The target is the chromosomal replication initiator DnaA C-terminal domain-containing protein from Jiella.

Target sequence: MQQAMPRETTGATEGCRTPPLWWEAAGALMRAPAEPAAGEDDRDRLADAACRLAQEIAALGFDVPVAEIRRPSRAESRACDARHAAMYLANTTFGISLTRIGTAFGRERTSIAHAIRRVEDRRDDAACNLMLERLEALAITACRAIDTGIAVKLSSKVRR

Starting minibinder sequence: SPYPGKLFDLVSLLIANGYDVDIKLEPSPSSPFPRVVLYVSVEDSDKEKARRLVRDFRRRYAQ

Co-folded model of the target and the binder:
């Protein structure tokens, strides 16, 4: 029933960003036709976790509390810039689709596309570009740090 | 975009087993660079299974 490997190796999107391998594997795992809602939930949760990491990275880089990036209400200018950078990293470095980022941030896909374009335009400024390059390097390093750089903490699941 | 994806492979595995996962950056005691911390919410009866999943994943990718 599992068919993830062939689609993963064929590169499904010409002219678009190539999805990362973990994303293709998760998608194939979740394509069980009998339970499409459960597969969508797992994909949404994975995208949410990736977006939350992007928010942590942006919070560090812009020196704002991550809670300010995650607030649903009006954010201050620096927190807003950090949130746009998080959306950008999630798409361009982690390979999350605009639709999934929209779900994770509680915004329409078109708002995500506009935010990403604004970040791209700002990279014409050398200082902004250097900042984004450093954030991209941190995001890539975080993805690679499985052996020695990742701690796993188990906690009791809290109901309700 | 060539990045390892090992982190998200582990996150995906944990999610597929029904665990809630959050990711944070925290100060490292051994490095000036922050470390990634996975916070995995799991029923007490499943904690040993979850530990085994993580251990086995790390051994597979420790080469």
């Amino acid at each position: 029933m599992q068919q993830a490997m062939p689609r993963e190796t064929t590169g499904a999107t010409e002219g678009c960003r190539t999805p990362p391998l973990w994303w293709e594997a998760a998608g194939a795992l979740m394509r069980a036709p009998a339970e499409p809602a459960a597969g969508e939930d797992d994909r949404d949760r994975l995208a949410d976790a990736a977006c939350r990491l992007a928010q942590e990275i942006a919070a560090l880089g812009f020196d704002v509390p991550v809670a300010e990036i995650r607030r649903p209400s009006r954010a201050e200018s620096r927190a807003c810039d950090a949130r746009h950078a998080a959306m950008y990293l999630a798409n361009t470095t982690f390979g999350i689709s605009l639709t999934r980022i929209g779900t994770a941030f509680g915004r329409e896909r078109t708002s995500i596309a506009h935010a990403i374009r604004r970040v791209e335009d700002r990279r014409d400024d050398a200082a902004c570009n250097l900042m984004l390059e450093r954030l991209e390097a941190l995001a890539i390093t975080a993805c690679r740090a499985i052996d020695t750089g990742i701690a796993v903490k188990l906690s009791s699941k809290v109901r309700r | 975009s060539p990045y390892p994806g090992k982190l998200f492979d582990l996150v995906s595995l944990l999610i597929a087993n029904g665990y809630d996962v959050d990711i944070k950056l925290e100060p490292s005691p051994s490095s000036p660079f922050p470390r990634v911390v996975l916070y995995v919410s799991v029923e007490d009866s499943d904690k040993e299974k979850a530990r085994r999943l993580v251990r086995d994943f790390r051994r597979r990718y420790a080469q």

Every structure and binding outcome described here is a computational prediction, not a measurement.

Ser12→Val and Leu38→Ile, applied to the starting binder, yield a looser predicted binder. Position 12, in the first helix, still touches target Leu46. Position 38, in the second strand, keeps its backbone hydrogen bonds to target Ala151 and Lys153 and still rests on Ile150 and Val152. These contacts do not explain the loss. The starting design remains the parent, the best design so far and the basis of the next variant.

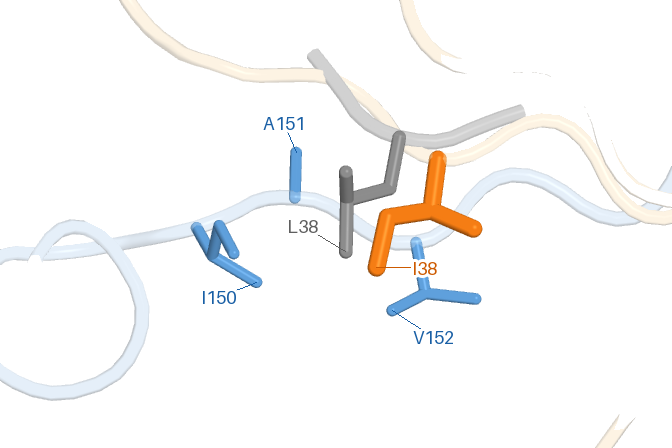
Leu38→Ile, with the old side chain in gray, the new one in orange, and target Ile150, Ala151 and Val152 in blue. In every panel, a dashed line is a polar contact in that particular model; the text goes by what most predictions agree on, which may be fewer bonds.

With Arg58→Phe, the binder's predicted hold on the target tightens. The arginine, in the second helix, donates a hydrogen bond to the backbone of target Ile150, whereas phenylalanine lies against Ile146 and Ile150. Covering these nonpolar residues appears to outweigh losing both that bond and a backbone bond between binder Val36 and target Gly149. This variant becomes the parent.

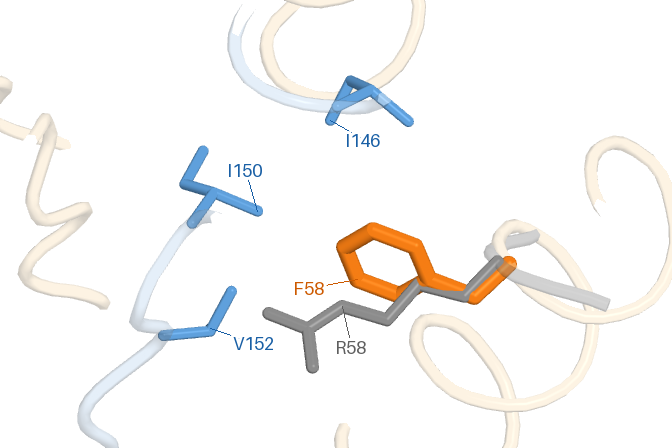
Arg58→Phe beside target Ile146, Ile150 and Val152, with the old binder laid onto the new pose.

Judged against the parent, the Val36→Ala variant's modelled hold is looser. Valine reaches from the second strand to target Ala142, Ala145 and Ile150, which the shorter alanine only grazes. The binder shifts, and its Ser12 leaves target Leu46. Poorer filling of a hydrophobic patch is a plausible cost in this setting, and the change is dropped.

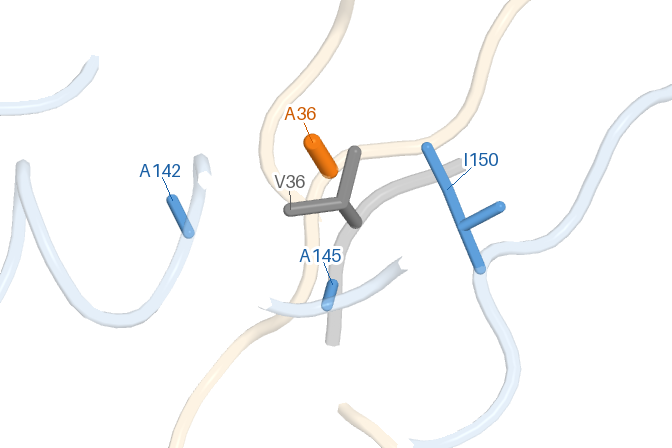
Val36→Ala beside target Ala142, Ala145 and Ile150.

Were the binder to take on Pro4→Asn, Ile23→Val and Val36→Ala, the expected result would be about the same binding. Loop position 4 gives up target Phe94, first-strand position 23 keeps target Leu53 but loses Ala49, and Ala36 retains only the backbone bond to target Ala151. Binder Arg35 gains contact with that alanine. Ala36 is thus tolerable in this combination, though the contacts do not show why. The parent stays.

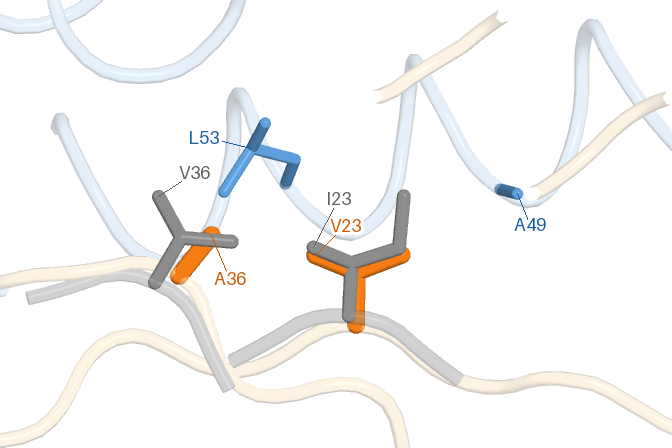
Val36→Ala and Ile23→Val with target Ala49 and Leu53, the old binder superimposed on the new pose.

Leu25→Lys, Val37→Trp and Leu38→Tyr together yield a far looser predicted binder. In the parent, Leu25 lies against target Leu53, Glu56 and Ile57, while Val37 and Leu38 line the target from Ile150 to Lys153. The variant cannot be placed reliably, so its contacts are unknown. A charge beside nonpolar residues or bulky rings along the paired strand could each be responsible. None of the changes is kept.

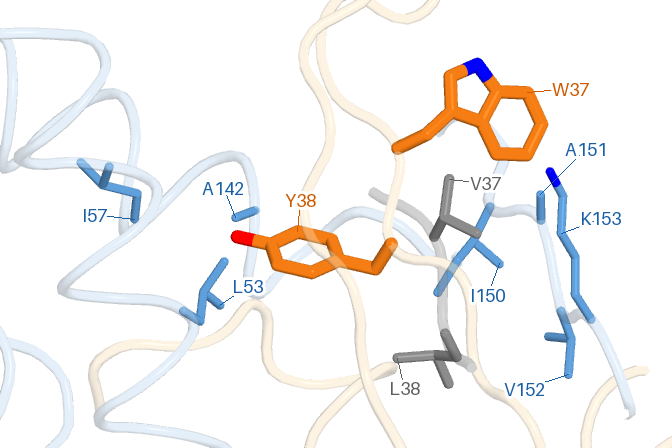
Leu38→Tyr and Val37→Trp near target Ile150 through Lys153, with the variant laid onto the parent's pose.

With Pro2→Leu and Arg35→Lys, the computed hold tightens. Proline has no stable partner, but leucine reaches target Leu46 and Ile96. Arg35 sits near the like charge of target Lys153, whereas Lys35 rests on target Ala151. The binder also repositions, and its Tyr3 gains a backbone hydrogen bond with target Phe94, contact with Ile140 and a hydrogen bond to Arg144. An anchored N-terminal loop and eased repulsion may both help, and both changes pass into the parent.

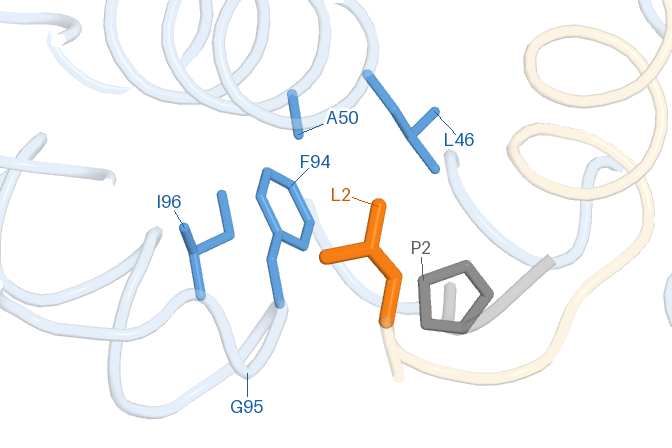
Pro2→Leu among target Leu46, Phe94 and Ile96.

Compared with the parent, the Ser41→Thr variant's predicted hold is neither firmer nor looser. Both small hydroxyl side chains touch target Lys157 from the second strand, and the added methyl group finds no new partner. Serine stays.

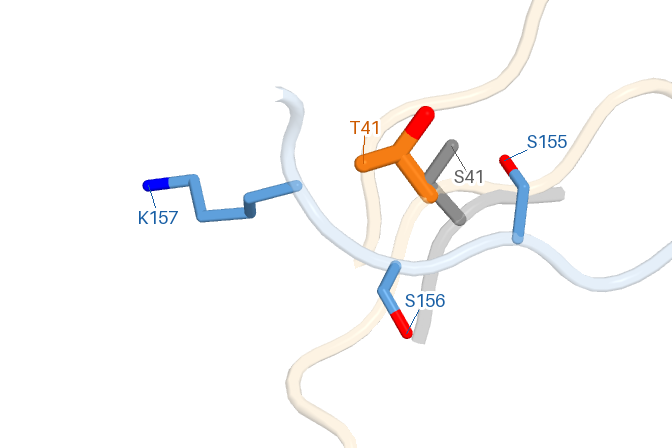
Ser41→Thr beside target Ser155, Ser156 and Lys157.

Were the binder to adopt Tyr3→Leu along with Ser41→Thr, predicted binding would be essentially unchanged. Leu3 touches target Thr93, Phe94 and Cys143 but lacks the tyrosine's hydrogen bonds, and Thr41 again meets target Lys157. Gains elsewhere, including binder Lys6 against target Ile146, may compensate. Neither change is carried forward.

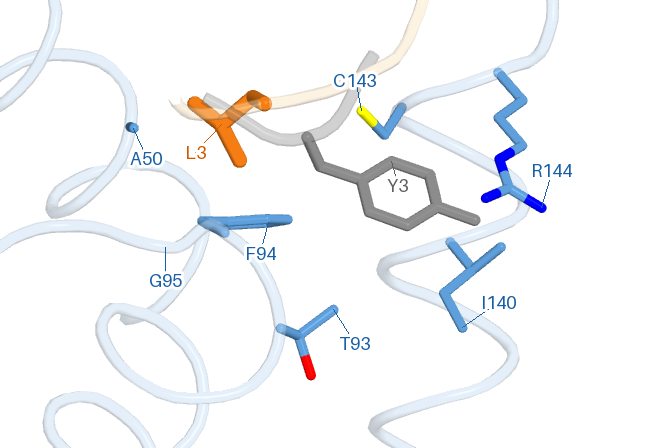
Tyr3→Leu near target Thr93, Phe94, Cys143 and Arg144.

Leu2→Phe and Ser31→Glu yield a binder predicted to match the parent. The pose moves, and position 2 trades target Leu46 and Ile96 for Thr93, Ile140 and Cys143, while binder Tyr3 loses those last two partners. Loop position 31 contributes little contact either way. Binder Lys6 gains a salt bridge to target Asp147, so this looks like an exchange of comparable arrangements. The parent is retained.

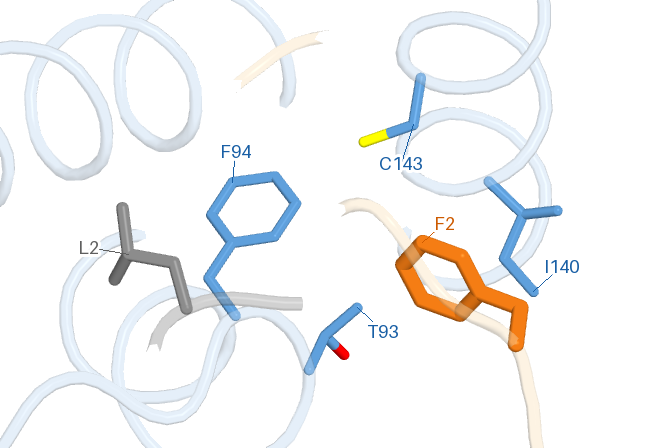
Leu2→Phe near target Thr93, Ile140 and Cys143, with the old binder laid onto the new pose.

With Phe8→Tyr, Val36→Leu and Phe58→Leu, the modelled hold loosens sharply. Phe8, in the first helix, sits among target Ala50, Leu53, Phe94 and Cys143; in the shifted pose, tyrosine loses Leu53 and Cys143 and picks up Leu46. Binder Leu36 adds target Ala145 and Ile150, and binder Leu58 keeps Ile150. A hydroxyl may be unwelcome in the nonpolar pocket around position 8, but its effect is not isolated. All three changes are dropped.

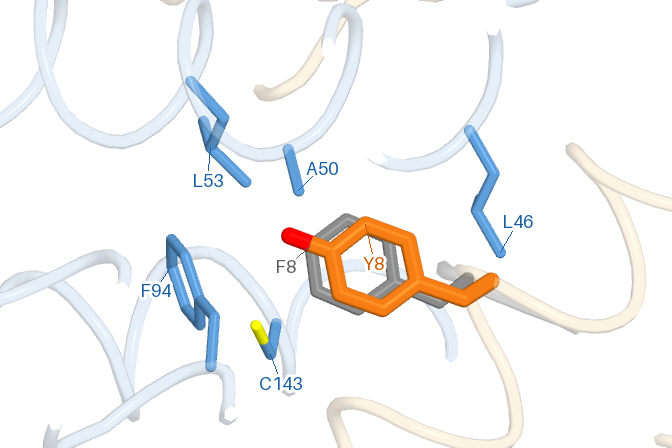
Phe8→Tyr among target Leu46, Ala50, Leu53, Phe94 and Cys143.

Judged against the parent, the Phe57→Ile variant's predicted hold is looser. Neither residue contacts the target steadily from this second-helix position, yet the binder moves. Its Tyr3 loses the bond to target Arg144 and its Leu7 leaves target Ala142 and Ile150, although its Lys6 and Leu10 gain target Ile146. The effect seems indirect, perhaps arising from the binder's internal packing. Phenylalanine stays.

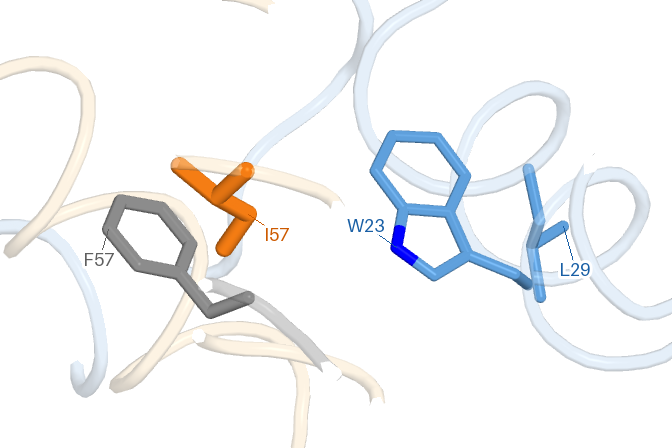
Phe57→Ile, shown with target Trp23 and Leu29.

Were the binder to take on Tyr3→Leu alone, no real change in binding would be expected. Leucine preserves the backbone bond to target Phe94 and the contacts with Ile140 and Cys143, losing only the hydrogen bond to Arg144. That bond therefore appears dispensable. The parent keeps tyrosine.

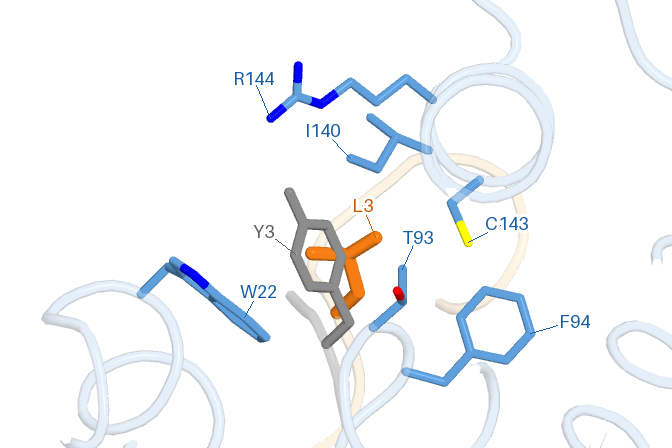
Tyr3→Leu beside target Phe94, Ile140, Cys143 and Arg144.

Phe8→Met and Val40→Phe, applied to the parent, yield a much looser predicted binder. Methionine keeps target Ala50 but exchanges Leu53, Phe94 and Cys143 for Trp22 and Leu46. Phe40 maintains the second strand's backbone pairing and adds target Val152. As the pose shifts, binder Leu2 loses its partners and Tyr3 its backbone bond. Removing the ring at position 8 may unseat the loop, though bulk at 40 could also matter. Neither is kept.

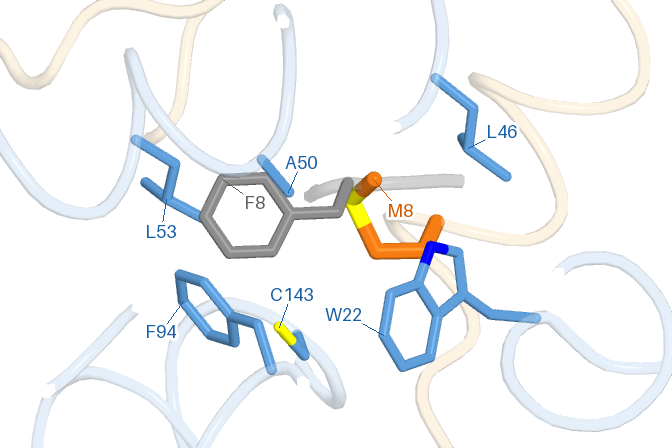
Phe8→Met among target Trp22, Leu46, Ala50, Leu53 and Phe94.

With Tyr3→Trp and Val40→His, the predicted hold loosens greatly. Tryptophan only brushes target Cys143, forfeiting the tyrosine's hydrogen bonds, and binder Leu2 comes away from target Leu46 and Ile96 in an altered pose. His40 keeps valine's backbone bonds and its contact with target Leu154. The larger ring may not fit at position 3, but a cost from the more polar histidine cannot be excluded. The parent stands.

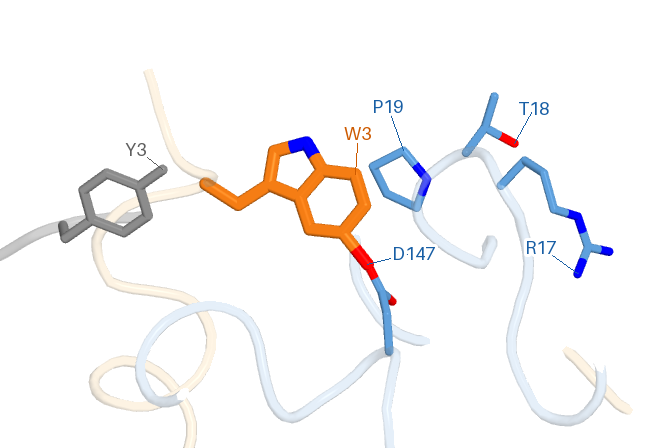
Tyr3→Trp with target Arg17, Thr18, Pro19 and Asp147, the old binder superimposed on the new pose.

Set against the parent, the variant with Leu2→Phe and Ile23→Tyr has a far looser computed hold. No dependable bound arrangement emerges. In the parent, Leu2 meets target Leu46 and Ile96, and Ile23 lies against target Ala49 and Leu53. Since Phe2 is tolerated alongside Glu31, suspicion falls on tyrosine crowding the target helix, although this is only an inference. Both changes are discarded.

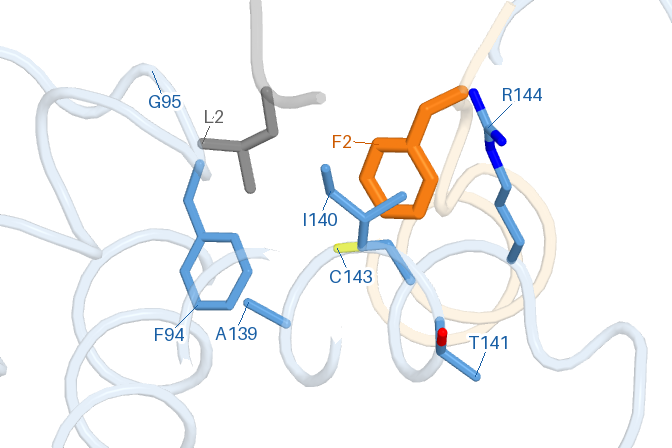
Leu2→Phe near target Phe94, Ile140 and Cys143, with the variant laid onto the parent's pose.

Were the binder to take on Val37→Tyr, Ala50→Phe and Gln63→Phe, the result would be a large predicted loss of binding. Tyr37 keeps target Ala151 and Lys153, Phe50 in the second helix touches target Val152 as well as Leu154, and terminal position 63 still has no stable partner. However, binder Glu26 loses its salt bridge to target Lys153, and binder Val40 and Val54 lose target Leu154 and Val152, respectively. The rings at 37 and 50 may displace useful neighbours. The parent is unchanged.

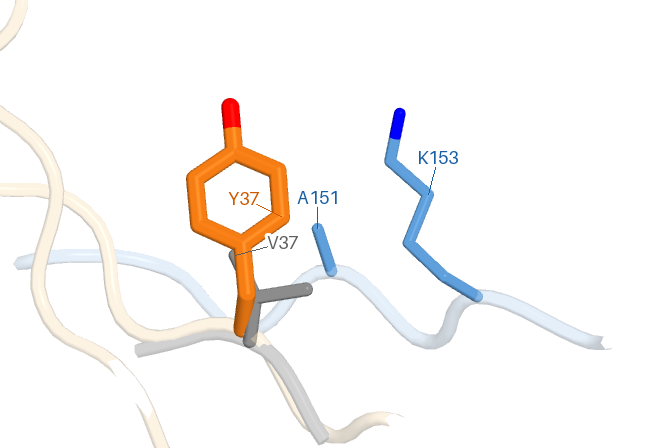
Val37→Tyr beside target Ala151 and Lys153.

Leu38→Phe on its own yields a far looser predicted binder. The backbone pairing and the contacts with target Ile150 and Val152 persist, but binder Ile23 loses target Ala49 and binder Lys35 loses target Ala151. Since the variants carrying isoleucine or tyrosine here also fare worse, the site probably depends on leucine's shape as well as its hydrophobicity. Leucine stays.

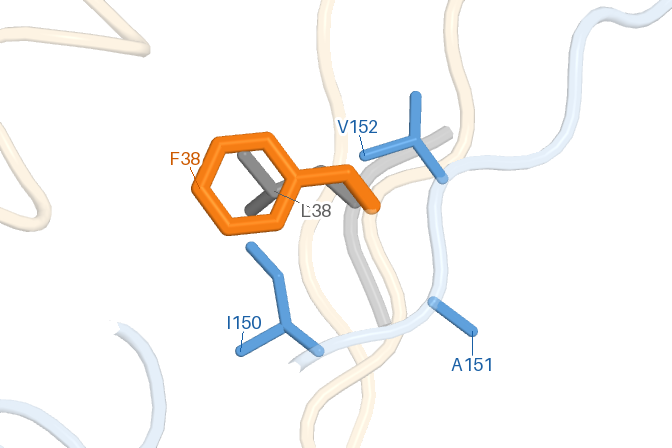
Leu38→Phe beside target Ile150, Ala151 and Val152.

With Gly5→Ser, Lys6→Pro and Asp44→Glu, the modelled hold tightens. Serine settles against target Cys143, which glycine hardly reaches. Proline gives up the lysine's backbone bond to Cys143 and lies on target Ile146, while Glu44 preserves a hydrogen bond to target Ser156. Binder Val36 gains target Ala145, and binder Tyr61 joins the residues around Ile146. Proline may also steady the start of the first helix, but the credit cannot be divided. All three changes enter the parent.

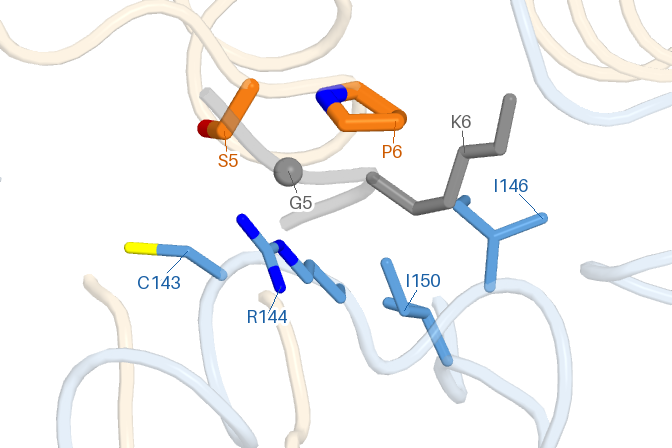
Lys6→Pro and Gly5→Ser beside target Cys143, Arg144, Ile146 and Ile150.

Judged against this parent, the Phe58→Tyr variant's predicted hold is neither firmer nor looser. The ring stays on target Ile146, and the hydroxyl adds a hydrogen bond to the backbone of target Ile150. That bond may merely repay the cost of taking the hydroxyl out of water. Phenylalanine is retained.

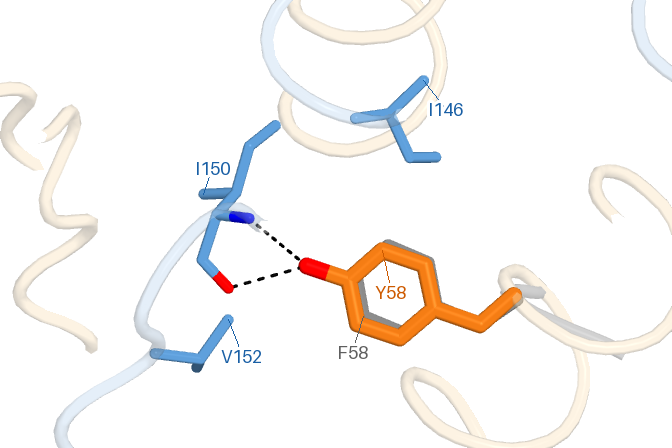
Phe58→Tyr beside target Ile146, Ile150 and Val152, with the old binder laid onto the new pose.

The best design overall carries Pro2→Leu, Gly5→Ser, Lys6→Pro, Arg35→Lys, Asp44→Glu and Arg58→Phe. It is predicted to bind far better than the starting design, and its interface is modelled with confidence.

Final sequence: SLYPSPLFDLVSLLIANGYDVDIKLEPSPSSPFPKVVLYVSVEESDKEKARRLVRDFFRRYAQ

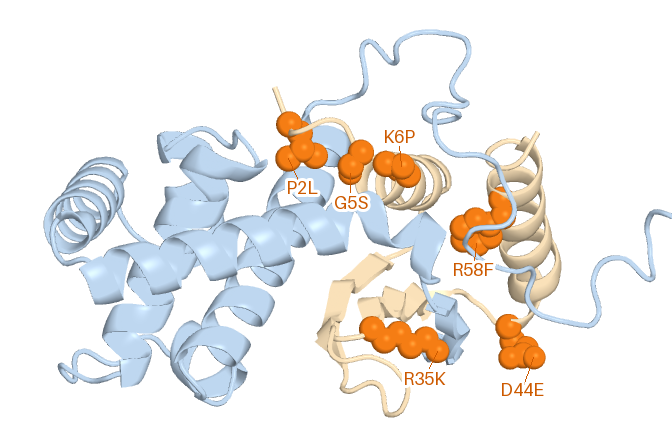
The whole final complex, with the target in pale blue, the binder in pale orange and the side chains that differ from the start as orange spheres.

For this target, the predictions favor a binder strand whose Val36, Leu38, Val40 and Val42 pair with the target backbone from Ala151 to Lys157. Aliphatic side chains of moderate size suit this strand, especially leucine at 38. Next to it, they favor nonpolar cover for the target's helices: Phe8 in the pocket of target Ala50, Leu53, Phe94 and Cys143, and Ile23 and Leu25 along target Ala49, Leu53 and Ile57. Acidic binder residues at 20, 22 and 26 complement target Lys157, Arg52 and Lys153.

The predicted gains accompany further nonpolar contact, with phenylalanine at binder position 58 (tyrosine serves equally) and proline at 6 against target Ile146, and an N-terminal loop held by leucine at 2 and tyrosine or leucine at 3. The predictions argue directly against Phe38, Ile57 and, on its own, Ala36. With less certainty, because these changes come in combinations, they also disfavor replacing Phe8, placing lysine at 25 or tryptophan at 3, and adding aromatic rings at binder positions 23, 37, 40 and 50.